# Tuning a minibinder against a DUF192 protein

The target is a DUF192 domain-containing protein from Rhodobacterales.

Target sequence: MSLKGDWGQADFSVEIADEPDERSLGLMNRPEMPQQAGMLFIYERPQSVSFWMRNTLIPLDMIFIDEDGQVQKVHENAVPLDETPIFGGADILAVLEINGGLASKLGIAEGTLVRHQDLPQDSAAWACE

Starting binder sequence: QQFPYDLNDPSHQEEVFKILDRKYREGDYKLAENLARYARKAAEKKGLKEFKKRIEEFLKKFQ

Structure prediction before any mutation:
Amino acid sequence: MSLKGDWGQADFSVEIADEPDERSLGLMNRPEMPQQAGMLFIYERPQSVSFWMRNTLIPLDMIFIDEDGQVQKVHENAVPLDETPIFGGADILAVLEINGGLASKLGIAEGTLVRHQDLPQDSAAWACE
Amino acid sequence: QQFPYDLNDPSHQEEVFKILDRKYREGDYKLAENLARYARKAAEKKGLKEFKKRIEEFLKKFQ
């Protein structure tokens, strides 16, 4: 998975959560995650999405992505075990979770373009080759 | 991971109180307060007056 913007480009090795059970489980109970790793949550259609940190032991950045592969919101440093919902937006197709603090360190912000083969390619602002 | 609750549903409101009570019993007071304040704001926005009153009663624990 690749991200790019005015800040440059970054690549992540992602696990895919594209079924309801996988999206509900997420990164629960993981004591650590490699700095270049993440989880990409994918929905069948754009929808309103809220996320939380139930049973999640490491800080995460949550990156909310629309159907065009454009970042709409970045929630930085979600607090481990905090079951307070974080609203990502109304027209979200995917969410990328990475280690907390990386989005700020790399400059990942709203308007960042993302590329992954499992995202819609026909509408993509940055399509796969 | 995905947050699964719709606060218009009374059974989901009860799940929120189960979470609040668990966080309080476990000593996670800041996390309990954070969720309670979120739920109060959501209840106000949705016009859920009884749910809001129950949350406000819970929040008295932090006064």
């Amino acid at each position: 998975m690749s991200l790019k913007g005015d800040w440059g480009q970054a690549d992540f090795s992602v696990e895919i959560a594209d079924e309801p059970d996988e999206r509900s489980l997420g990164l629960m109970n993981r004591p650590e995650m490699p700095q270049q790793a993440g989880m990409l949550f994918i929905y069948e259609r754009p929808q309103s999405v809220s996320f939380w940190m139930r049973n999640t032991l490491i800080p995460l950045d949550m990156i909310f992505i629309d159907e065009d592969g454009q970042v709409q919101k970045v929630h930085e440093n979600a607090v481990p075990l905090d079951e307070t919902p974080i609203f990502g937006g109304a027209d979200i197709l995917a969410v990328l979770e990475i280690n907390g603090g990386l989005a700020s360190k790399l400059g990942i912000a709203e308007g960042t373009l993302v590329r992954h083969q499992d995202l819609p390619q026909d509408s993509a602002a940055w399509a796969c080759e | 991971q995905q947050f699964p609750y719709d606060l218009n549903d009374p059974s989901h409101q009860e799940e929120v109180f189960k979470i609040l009570d668990r966080k309080y019993r476990e000593g996670d007071y800041k996390l309990a307060e954070n969720l309670a304040r979120y739920a109060r704001k959501a209840a106000e926005k949705k016009g859920l007056k009884e749910f809001k009153k129950r949350i406000e009663e819970f929040l008295k624990k932090f006064q």

Every structure here is modelled, and every effect on binding is judged from a computed interface score rather than measured.

Round 1. The binder takes four substitutions: Q to K at position 2, F to G at 3, K to R at 23 and L to F at 35. The result is a large predicted loss against the starting design, our initial baseline. Binder F3 had rested against target S50, F51, W52 and P85, and glycine has no side chain to fill that space. This is a plausible cause, though the variant cannot be placed reliably on the target.

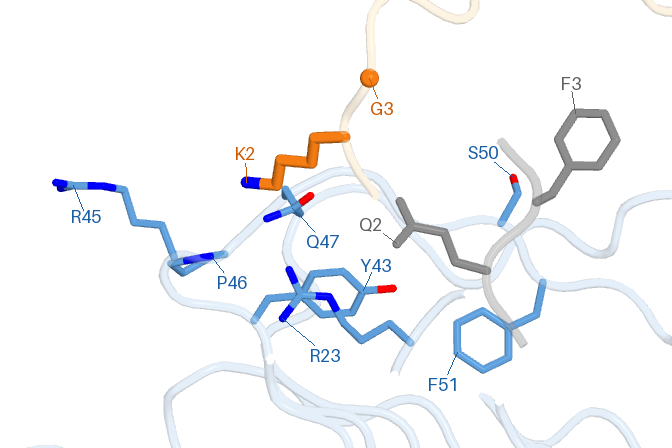
Q to K at position 2 and F to G at 3, overlaid on the earlier pose near target R23, Y43 and F51, with old side chains gray, new ones orange and target residues blue. These views use one predicted model apiece and draw its polar contacts as dashes; only those that persist from model to model count as bonds in the text.

Round 2. Changing P to V at position 4 and L to F at 35 scores far below the baseline. Binder P4 had leaned on target W52, while the backbone of L35, in helix 2, hydrogen-bonded to target T84. No dependable pose remains. Losing proline may loosen the binder's N-terminal loop, or phenylalanine may crowd the helix contact.

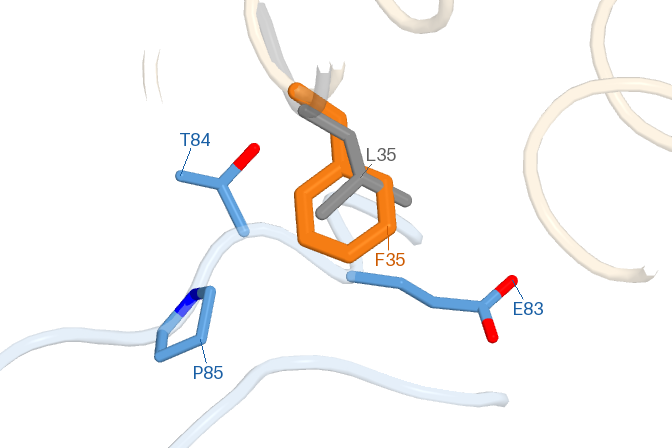
L to F at position 35, overlaid on the earlier pose beside target E83, T84 and P85.

Round 3. With F to W at position 3 and Y to E at 38, the design is predicted to bind much worse. Both original rings touched target P85, and proline makes a good flat partner for aromatics. The new contacts are uncertain, but tryptophan may be too bulky, and glutamate puts a charge where a ring had covered target T84 and P85.

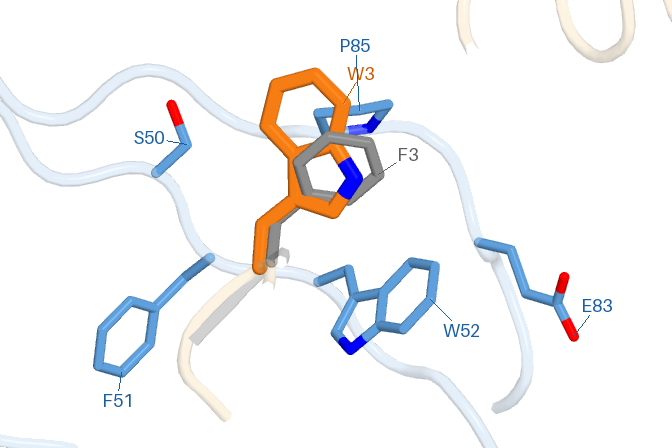
F to W at position 3, with target S50, F51, W52 and P85.

Round 4. This round combines Q to L at position 1, I to K at 19, K to F at 23 and Y to L at 38, for a large predicted loss. Leucine cannot reproduce the side-chain hydrogen bonds from binder Q1 to target T56 and the R54 backbone, and phenylalanine cannot keep binder K23's salt bridge to target E83. Without a credible model of the complex, the blame stays unassigned.

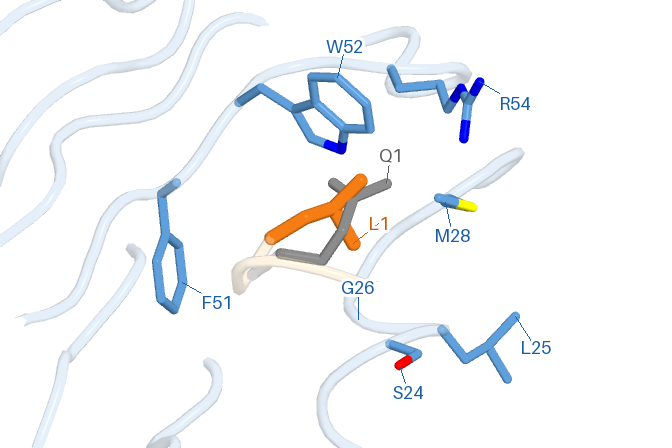
Q to L at position 1, among target S24, M28, W52 and R54.

Round 5. Next come Q to R at position 1, F to L at 3, I to K at 19 and K to E at 23. The variant is far inferior by the score, and its placement is unresolved. Binder K23 had paired with target E83, so reversing its charge could turn attraction into repulsion. The loop also gives up the ring that lay against target F51 and W52.

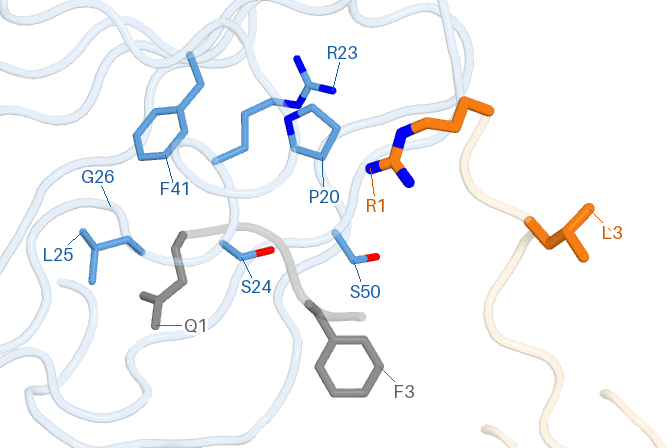
Q to R at position 1 and F to L at 3, overlaid on the earlier pose near target S24, F41 and S50.

Round 6. Substituting Q to L at position 1 and P to F at 4 gives a large predicted loss. Both original residues touched target W52, and Q1 added several hydrogen bonds. The helices are unedited, yet no convincing pose survives, which suggests that the interface depends heavily on the N-terminal loop.

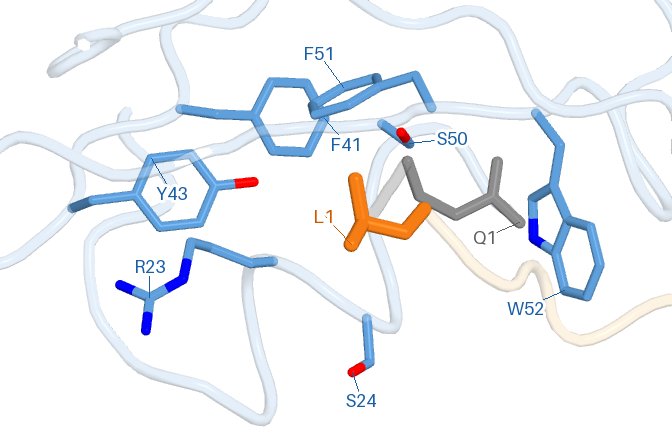
Q to L at position 1, with target S24, F41 and W52.

Round 7. The substitutions are Q to H at position 2, I to R at 19, K to L at 23 and L to I at 31. This design is predicted to bind better, and all four enter the baseline. Binder H2 keeps the hydrogen bonds to target R23, Y43 and W52, while its packing shifts from Y43 and F51 to Y43 and R23. In helix 1, R19 takes over the salt bridge to target E83 from binder K23 and R22, although it lies against the similarly charged target R54. Binder L23 touches target E83, and I31 meets L81 and E83 instead of L81 and D82. Binder positions 5 and 19 give up their packing against target W52. A better placed salt bridge could explain the gain, but no substitution is tested alone.

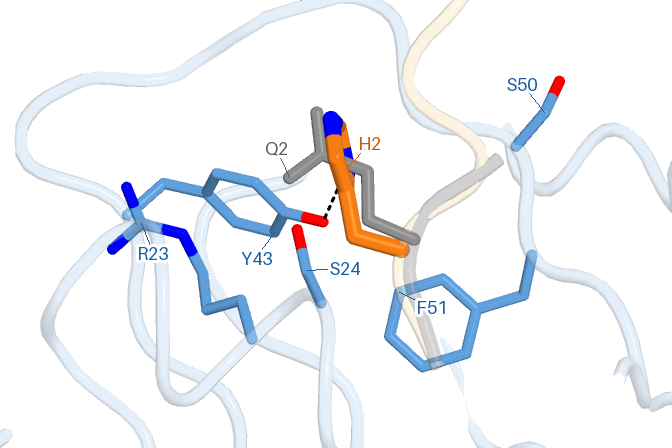
Q to H at position 2, with target R23, Y43 and F51.

Round 8. A variant with H to F at position 2, R to L at 19, I to V at 31 and N to H at 34 scores far below the new baseline. Its contacts cannot be read with confidence. Phenylalanine lacks the nitrogens that let binder H2 hydrogen-bond to target Y43, and leucine cannot form a salt bridge with target E83, so lost polar pairing is a reasonable suspect.

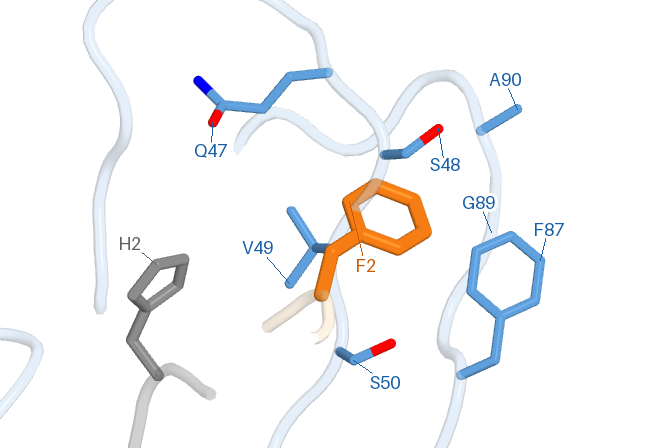
H to F at position 2, overlaid on the earlier pose, with target Q47, S48, V49 and S50.

Round 9. Y to I at position 5 and Y to W at 38 together bring a large predicted loss. Binder Y5 only grazed target W52, whereas Y38 sat against T84 and P85. That hints at a poor fit for the larger ring at 38, though there is no trustworthy pose to check, and Y5 might help shape the loop.

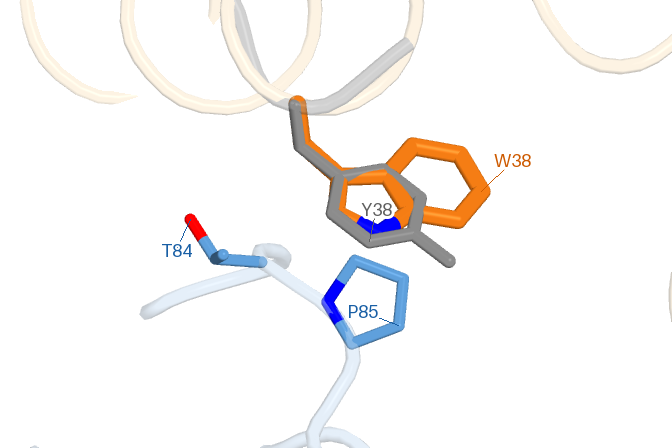
Y to W at position 38, overlaid on the earlier pose beside target T84 and P85.

Round 10. Here the binder receives Q to W at position 1, H to Y at 2, L to T at 35 and Y to T at 38. It is predicted to bind much worse, with no settled position on the target. Two larger rings may disturb the loop's hydrogen bonds to target R23, Y43 and W52, while threonine at 38 offers target P85 much less surface than tyrosine did.

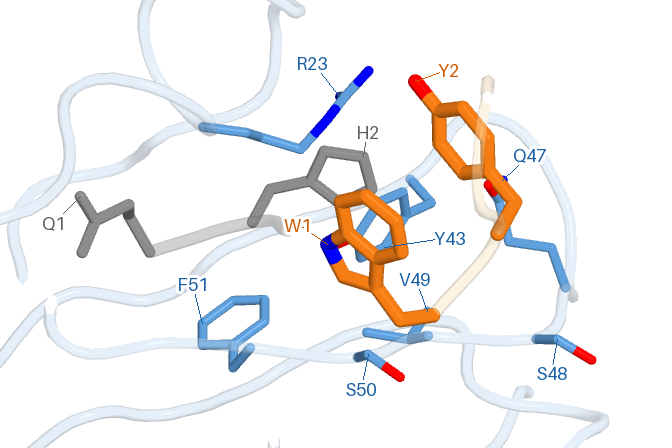
Q to W at position 1 and H to Y at 2, overlaid on the earlier pose near target R23, Y43 and F51.

Round 11. Changing H to Q at position 2 and R to T at 19 leaves the design far inferior by the score. The pose is uncertain, but glutamine at 2 was compatible with the starting interface, so suspicion falls on position 19. With binder K23 already replaced, removing R19 probably leaves target E83 without a positive partner.

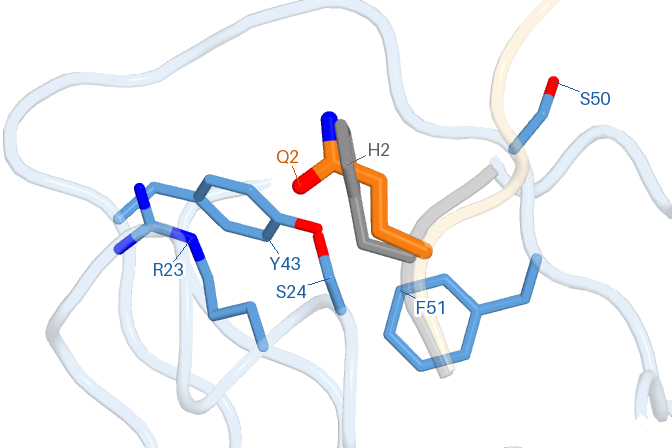
H to Q at position 2, with target R23, Y43 and F51.

Round 12. F to D at position 3 comes with R to A at 19, and the predicted loss is large. No reliable complex emerges. Aspartate would be costly to bury where binder F3 met target F51, W52 and P85, and alanine cannot replace the salt bridge to target E83. Either could be enough.

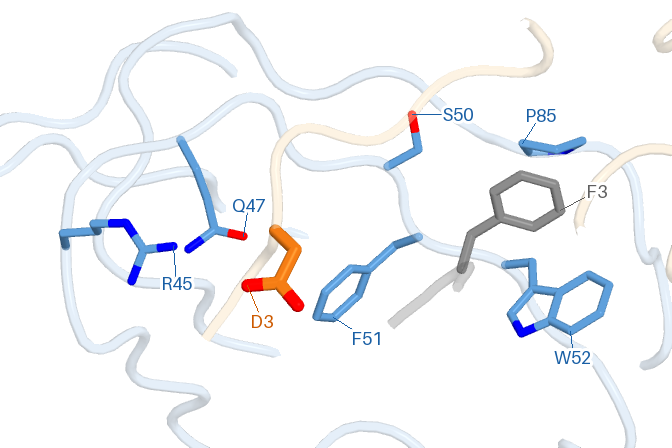
F to D at position 3, overlaid on the earlier pose near target F51, W52 and P85.

Round 13. The pair F to Y at position 3 and R to H at 19 scores far below the baseline. Tyrosine adds only a hydroxyl, but the patch around target F51 and P85 may not accommodate it. Histidine is shorter than arginine and mostly neutral, making it a less likely partner for target E83. The model is too uncertain to separate these explanations.

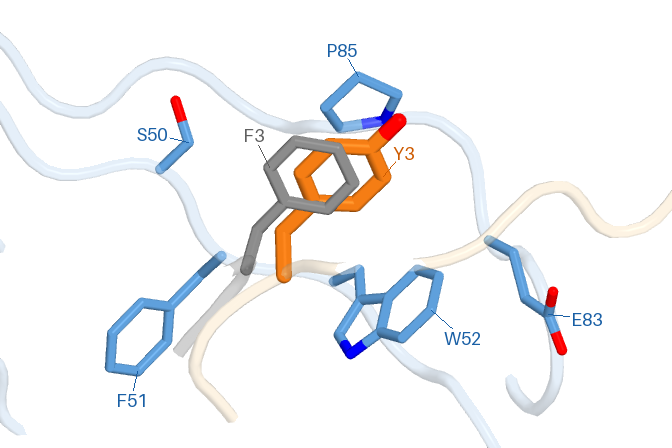
F to Y at position 3, with target S50, F51, W52 and P85.

Round 14. With R to F at position 19 and L to G at 23, the binder is predicted to bind much worse. Both old side chains contacted target E83, and the variant has no well-defined binding mode. Besides the missing charge at 19, glycine may destabilize helix 1.

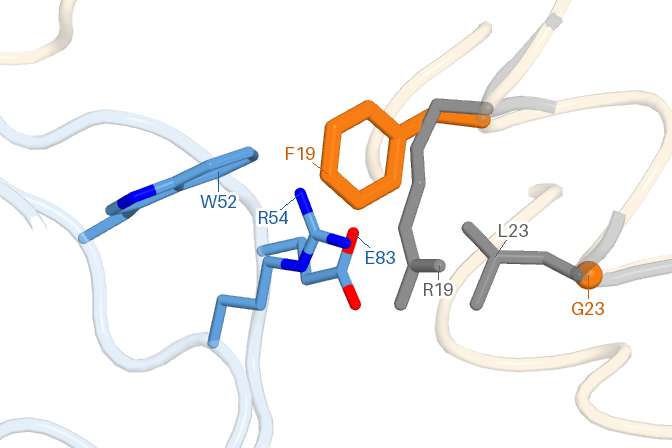
R to F at position 19 and L to G at 23, overlaid on the earlier pose near target W52, R54 and E83.

Round 15. This round combines Q to Y at position 1, A to M at 39 and I to V at 55, for a predicted gain, and all three carry forward. Binder Y1 gives up glutamine's hydrogen bonds to target R54 and T56 but keeps its backbone bonds to W52 and E97. It still lies against target S24, M28, F41 and W52, and now also packs against L25, G26 and R54. Binder M39 only brushes target P85, and V55, in helix 3, makes no lasting contact. The ring's broader packing is the likeliest explanation, though the other two substitutions may contribute through the fold.

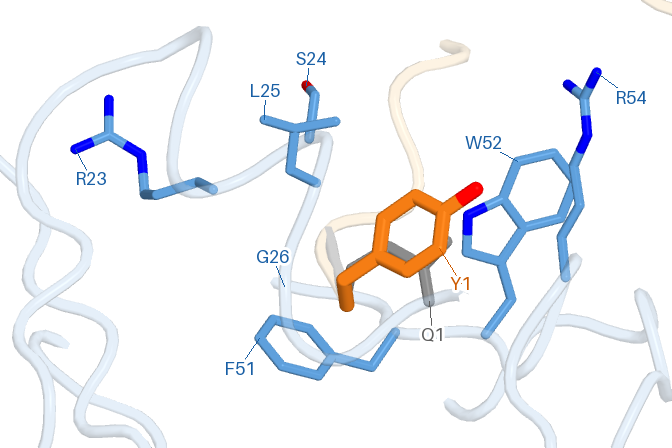
Q to Y at position 1, among target S24, L25, G26, W52 and R54.

Round 16. Y to R at position 1 and H to M at 2 make the design far inferior to the updated baseline by the score. Its placement is doubtful. Arginine replaces a broadly packed ring with a positive charge near target R54, while methionine is poorly suited to inherit histidine's hydrogen bond to target Y43. Both plausibly hurt.

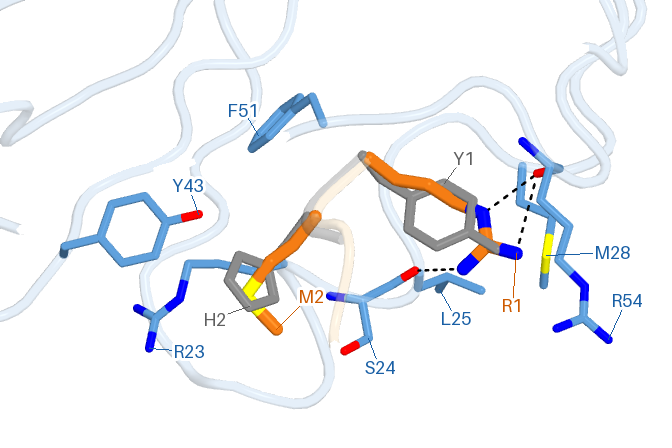
Y to R at position 1 and H to M at 2, with target R23, M28, Y43 and R54.

Round 17. The substitutions are Y to Q at position 1, H to Q at 2, Y to F at 5 and R to T at 19. They produce a large predicted loss and no clear pose. The set repeats the pair from round 11, again removing the salt bridge to target E83, and also discards the ring at 1. Any effect of binder position 5, previously at the fringe of the interface, is obscured.

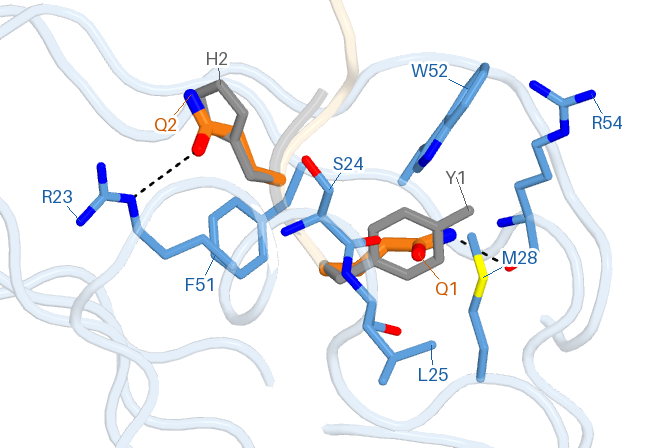
Y to Q at position 1 and H to Q at 2, with target R23, S24, W52 and R54.

Round 18. Changing H to D at position 12 and F to M at 17 scores above the baseline, and both substitutions are kept. These helix 1 positions have no persistent contact with the target before or after, so the contacts do not explain the gain.

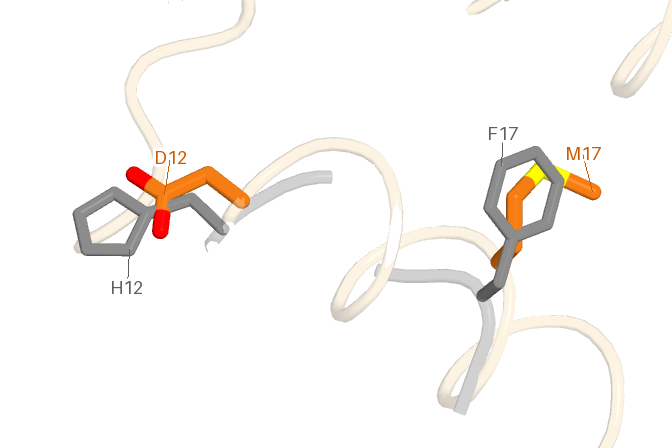
H to D at position 12 and F to M at 17, with no target residue near enough to show.

The round 18 design is the best overall, combining the substitutions from rounds 7, 15 and 18. It is predicted to bind far better than the start, and its interface is modelled with confidence.

Final binder sequence: YHFPYDLNDPSDQEEVMKRLDRLYREGDYKIAENLARYMRKAAEKKGLKEFKKRVEEFLKKFQ

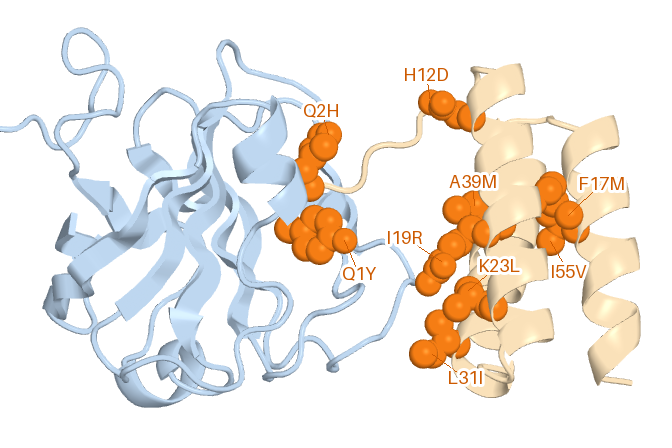
The whole final complex, with the target pale blue, the binder pale orange and side chains that differ from the start as orange spheres.

The predictions favor a binder whose N-terminal loop forms backbone hydrogen bonds with target R23, S50, W52 and E97. Along that loop, they prefer a broadly packing tyrosine at position 1, a hydrogen-bonding side chain such as histidine at 2 for target Y43, phenylalanine at 3 for target F51, W52 and P85, and proline at 4 against W52.

From the helices, they favor a positive partner for target E83, supplied in the best design by arginine at 19. Aliphatic side chains at binder positions 23, 31 and 35 pack around that glutamate, with 31 also reaching target L81, and tyrosine at 38 covers target T84 and P85.

The changes to avoid, on these predictions, are putting a charge on the first three residues, replacing F3, P4 or Y38, placing a bulky ring at 35 and leaving target E83 unpaired. Each was tried only alongside other substitutions, so these are recurring patterns rather than isolated effects.